Student: The target is a bacterial L-2-amino-thiazoline-4-carboxylic acid hydrolase: MRCGCFQGERLTTDAGTKSLKGLKKTLFTLPARMVFEMKILACTDDRLDIDFHYCPLVAAWQSQGATNERIAELCDIAMQGDRGIARSFGCKLELGETIANGYDKCEIRFKRLE

The starting minibinder is: DEEEDEILRLLRLAVDGLLKAFTEKLGKNGSPHLVEIFKKFLVELRSRFSDPAELVALMPNFMFMIFADFAAEIRRQ

Modelled complex:
Amino acid sequence: MRCGCFQGERLTTDAGTKSLKGLKKTLFTLPARMVFEMKILACTDDRLDIDFHYCPLVAAWQSQGATNERIAELCDIAMQGDRGIARSFGCKLELGETIANGYDKCEIRFKRLE
Amino acid sequence: DEEEDEILRLLRLAVDGLLKAFTEKLGKNGSPHLVEIFKKFLVELRSRFSDPAELVALMPNFMFMIFADFAAEIRRQ
Repeated sequence: MRCGCFQGERLTTDAGTKSLKGLKKTLFTLPARMVFEMKILACTDDRLDIDFHYCPLVAAWQSQGATNERIAELCDIAMQGDRGIARSFGCKLELGETIANGYDKCEIRFKRLE
Repeated sequence: DEEEDEILRLLRLAVDGLLKAFTEKLGKNGSPHLVEIFKKFLVELRSRFSDPAELVALMPNFMFMIFADFAAEIRRQ
């Protein structure tokens, strides 16, 4: 909670807005989209839908023999930071399939809380 | 204690993997700047947060802010 609130406050200030279009511009920049192989499926005032087709964190952990259970645990903790960012933008973060759980992508969904 | 050391080791591995992916997919000239920014971030994070779980929670958010700084630098060029 603490770390996510800290990062979210900085991001809303940098974006100058709490809109999801601003979030996309400030967080999911072209370099980040290339590194994580992101696909933006939808970006409106009410939702931001992104698929991540590569996660270098998971890939590094797998290459060092971390168990799937450990990797899933670390990813869940990391997602708490992302949930804090979503909260700072007035959104809920919902997850679909994830690479950490053995799927070929992470389905990341920001949804306006209204 | 041993669990904390393991988490910190896995964090370092994740940062190394991220930097490797950055180099491979973005073609390199921004990599030294990102390496320095990541190193400064890790030093600051460890000085402010001793709990490895908090460090893990901060990694994705800080990574994206670093990429935003890099994207802004490319636009200036």

All structures and binding effects here are evaluated in silico, not measured.

The first step is F67L, in binder helix 3, where Phe67 rests against the target's Pro31, Ala32 and Val35. What happens?

Tutor: Predicted binding is improved, making this the reference, the design later steps build on. Leu67 keeps all three contacts, so a smaller hydrophobic side chain may fit this patch more comfortably.

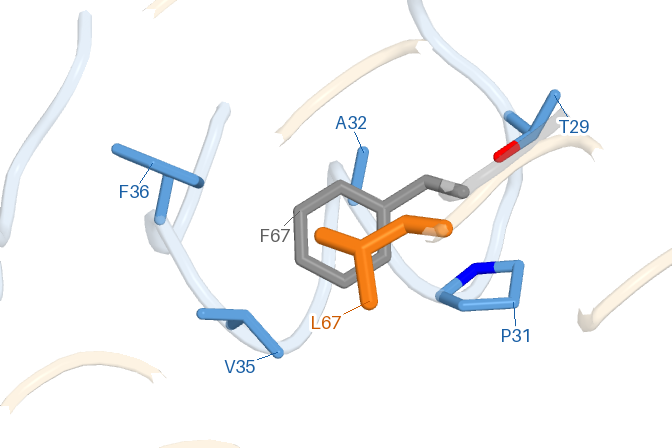
F67L, old side chain gray and new orange, beside target Pro31, Ala32 and Val35 in blue. The close-ups each come from a single predicted structure, whose polar contacts are dashed; the description keeps to bonds found in a majority of the models.

Student: What about F22Y, F49M, V56I and F62L together? On the target, these positions respectively touch Val35; Cys3; Leu74, Ile77 and Ala78; and, faintly, Gln7.

Tutor: The combination underperforms in silico. Ile56 loses target Ala78 and Met49 only grazes Cys3. Looser packing may be responsible, but no substitution is isolated.

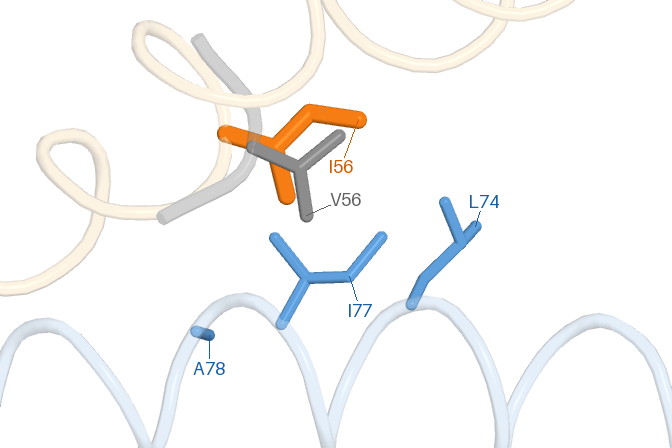
V56I beside target Leu74, Ile77 and Ala78.

Student: And L10I, F64W, L67H and A71R? Leu10 contacts target Trp61, Phe64 sits among target Leu27, Phe28, Phe36, Met38 and Phe52, and the other two meet target Pro31.

Tutor: The modelled interaction gets much weaker, with no reliable binding geometry. Tryptophan may overfill the hydrophobic pocket, though any of the four could contribute.

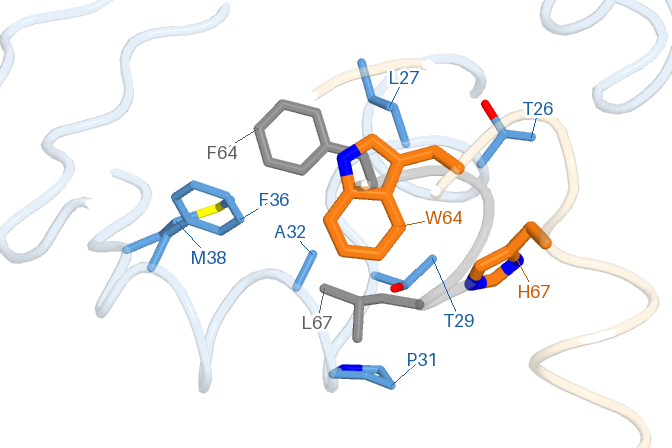
F64W and L67H near target Leu27, Pro31 and Phe36.

Student: How do L13F, F22W, E54K and L67V fare? The old residues touch target Gln64, Val35, Cys3 and the Pro31 patch, respectively.

Tutor: They are predicted to destabilize the complex severely. The binder cannot be placed confidently, so contacts offer no explanation.

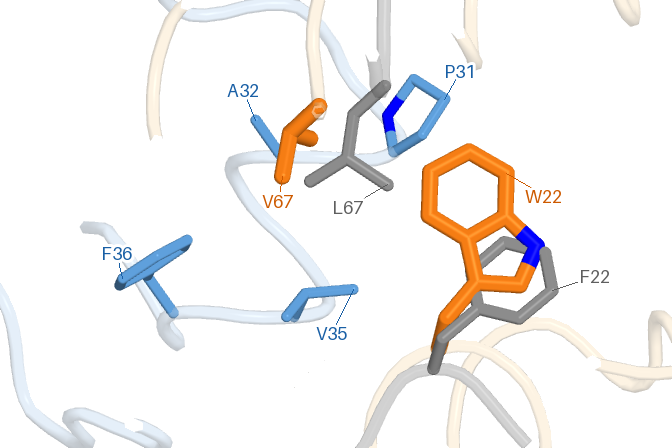
L67V and F22W near target Pro31, Val35 and Phe36.

Student: What does V56L do alone? In helix 3, Val56 lies against target Leu74, Ile77 and Ala78.

Tutor: It is predicted to stabilize the complex and joins the reference. Leu56 keeps those partners and reaches target Trp61, while binder Ala57 gains a backbone hydrogen bond with target Gly81. Leucine branches farther from the backbone than valine or isoleucine, which probably suits this site.

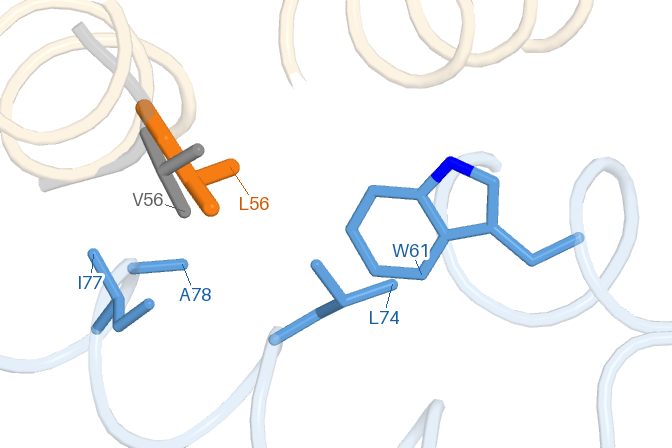
V56L among target Trp61, Leu74, Ile77 and Ala78.

Student: Next come L13Y and M65F. Leu13 touches target Gln64, and Met65 brushes target Gln7 and Leu27.

Tutor: Predicted binding is greatly reduced. Tyr13 hydrogen-bonds to Gln64 and Phe65 meets target Gln7, Arg10 and Leu11, but binder Leu58 loses its backbone hydrogen bond to Gln7. The added bulk may displace useful interactions.

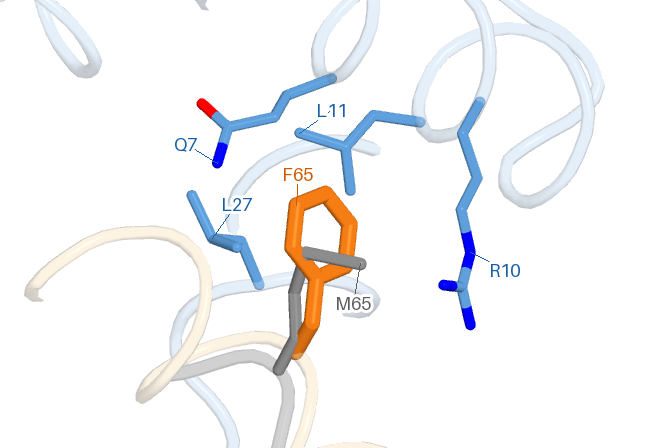
M65F beside target Gln7, Arg10 and Leu11.

Student: What of L10M, L13R, A57L and F64W? Their current target partners include Trp61, Gln64, Gly81 and the Phe36 pocket, in that order.

Tutor: This step underperforms badly in silico, leaving no trustworthy pose. Both variants containing Trp64 behave this way, which suggests crowding without proving it.

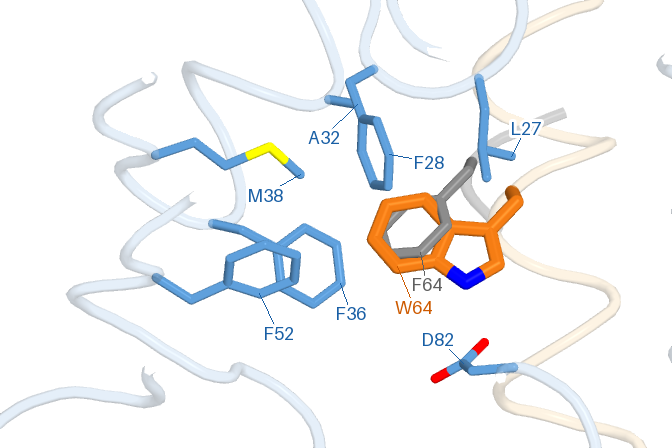
F64W among target Leu27, Phe28, Phe36, Met38 and Phe52.

Student: And E6K, in helix 1? Glu6 only just reaches target Arg70.

Tutor: It is predicted to impair binding sharply. Lys6 also makes little contact, so packing hardly explains this. Reversing the charge plausibly turns attraction to Arg70 into repulsion.

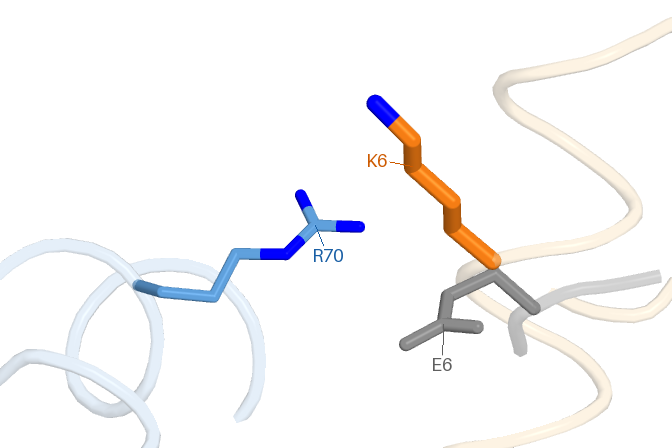
E6K near target Arg70.

Student: What about E2P? Glu2, at the start of helix 1, has no consistent target partner.

Tutor: Predicted binding is essentially unchanged, and the reference stays. Pro2 has no partner either, and a helix's first turn often tolerates proline.

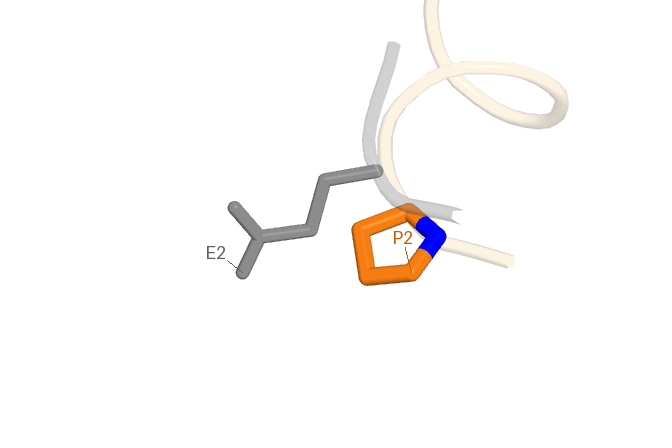
E2P, with no target residue close enough to draw.

Student: Then A57N, in helix 3, where Ala57 shares a backbone hydrogen bond with target Gly81?

Tutor: The modelled interaction gets far weaker. Asn57 instead bonds to target Ile77's backbone and touches Gln80, while binder Leu58 loses target Gln7. A larger side chain probably prevents the backbones from approaching closely.

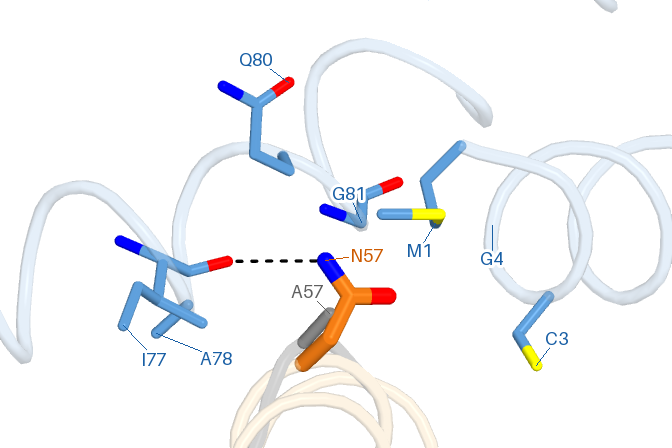
A57N beside target Ile77, Gln80 and Gly81.

Student: Suppose E2P comes with M59Q? Glu2 has no partner, and Met59 lightly touches target Leu57.

Tutor: The pair is predicted to destabilize the complex strongly. Gln59 skims target Met1, binder Leu56 loses target Trp61 and Ala78, and Ala57's bond to Gly81 disappears. Since E2P alone is neutral, the likely cause is polar glutamine in a hydrophobic setting.

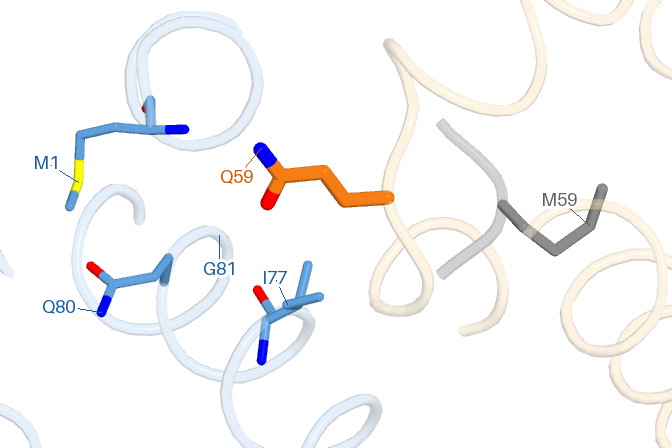
M59Q near target Met1, Ile77 and Gly81, with the old binder laid onto the new pose.

Student: How about L18F, A21R, A53R and L58E? Leu18 contacts target Phe36, and Leu58 target Cys3 and Gln7. Ala21 grazes target Val35, Tyr54 and Pro56, and Ala53 target Ile77.

Tutor: This design outperforms the reference in silico and replaces it. Phe18 meets target Val35 and Pro56. Arg21 forms a salt bridge with target Glu37, taking over from binder Lys25, and hydrogen-bonds to Val35's backbone. Arg53 and Glu58 make little contact, so helix 1 may supply the gain, though the four are not separated.

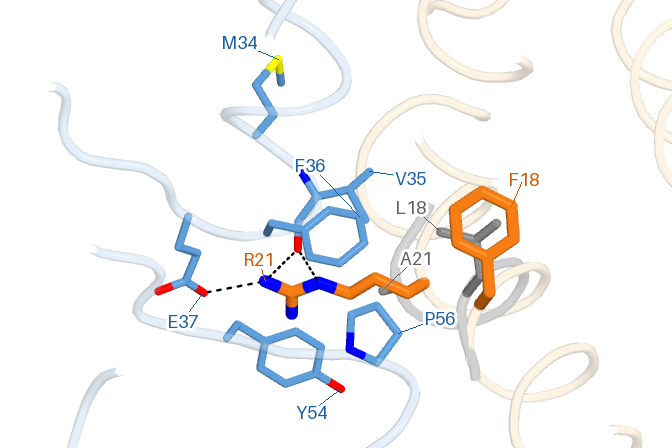
A21R and L18F beside target Val35, Glu37, Tyr54 and Pro56.

Student: And L26F? In helix 1, Leu26 covers target Pro31, Met34 and Val35.

Tutor: Predicted binding is about the same, so the reference keeps leucine. The ring touches the same three residues, apparently adding little.

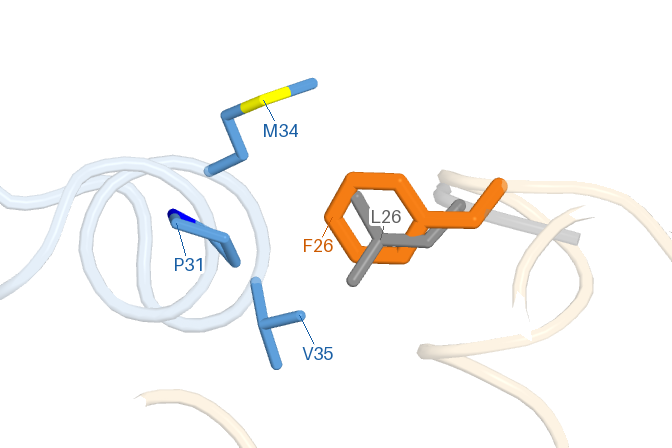
L26F against target Pro31, Met34 and Val35.

Student: What if L26F, at that same patch, accompanies F62I? Phe62, in helix 3, touches target Phe6.

Tutor: Together they are predicted to improve binding, and both enter the reference. Phe26 keeps the same partners, Ile62 has no lasting contact, and binder Lys25 gains target Met34. The previous step points to F62I or the pairing, but the contacts give no clear reason.

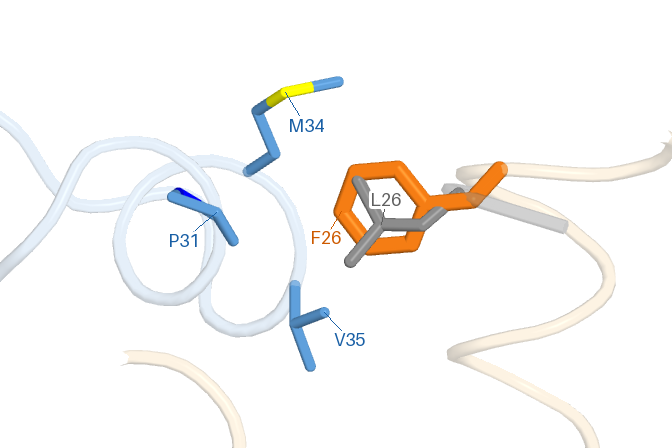
L26F in the paired variant, beside target Pro31, Met34 and Val35.

Student: Consider F18Y, M59F, N61I and L67E. Phe18 touches target Val35 and Pro56, Met59 target Leu57, and Leu67 the target's Pro31 patch. Asn61 hydrogen-bonds to target Gly81 and Asp82.

Tutor: Predicted binding is reduced substantially. Ile61 cannot make those hydrogen bonds, Tyr18 loses Pro56, and Glu67 puts a charge against nonpolar residues. Each could contribute.

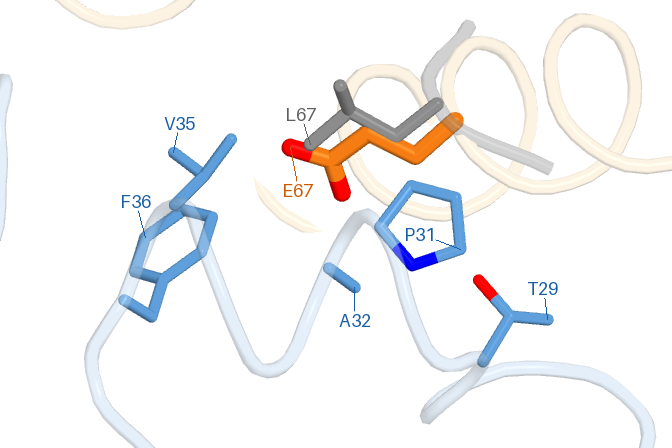
L67E beside target Pro31, Ala32, Val35 and Phe36.

Student: And L10F, R21M, K25L and M65Q? On the target, these positions respectively engage Trp61 and Leu74; Val35, Glu37 and Tyr54; Met34; and Phe6.

Tutor: The modelled interaction gets weaker. Phe10 adds target Ala66 and Arg70, but Met21 loses arginine's salt bridge and hydrogen bond, which may outweigh the extra packing.

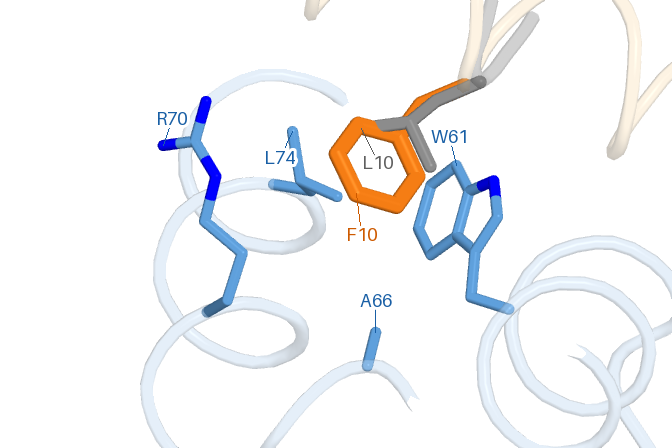
L10F among target Trp61, Ala66, Arg70 and Leu74.

Student: Which design comes out best?

Tutor: The one carrying L18F, A21R, L26F, A53R, V56L, L58E, F62I and F67L, which far outperforms the start in silico: DEEEDEILRLLRLAVDGFLKRFTEKFGKNGSPHLVEIFKKFLVELRSRFSDPRELLAEMPNIMFMILADFAAEIRRQ

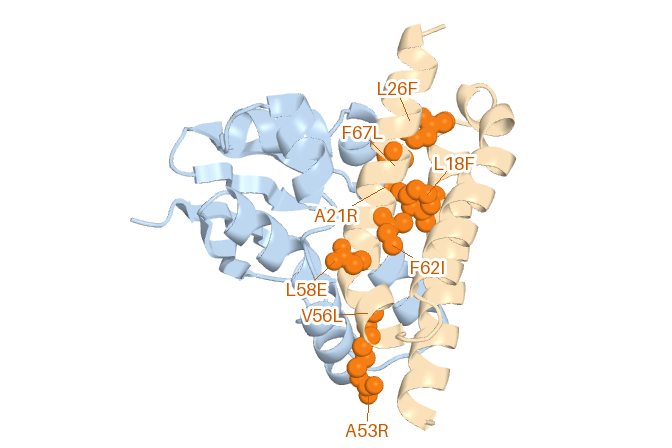
The final complex, target pale blue and binder pale orange, with substituted side chains as orange spheres.

Student: What does this target want from a binder?

Tutor: The predictions favor well-fitted hydrophobic side chains: Phe64 in the target's Phe36 pocket, Leu67 and leucine or phenylalanine at 26 on its Pro31 patch, Leu10 and Leu56 against its Trp61 and Leu74, Phe18 by its Pro56, and Met59 by its Leu57. Around these, they favor Arg21 pairing with target Glu37, Asn61 bonding to target Gly81 and Asp82, and a small Ala57 that lets the backbones meet.

They disfavor lysine at binder position 6, asparagine at 57 and probably a polar residue at 59. Tryptophan at 64 and charge at 67 also look unfavorable, though that evidence comes only from combined substitutions.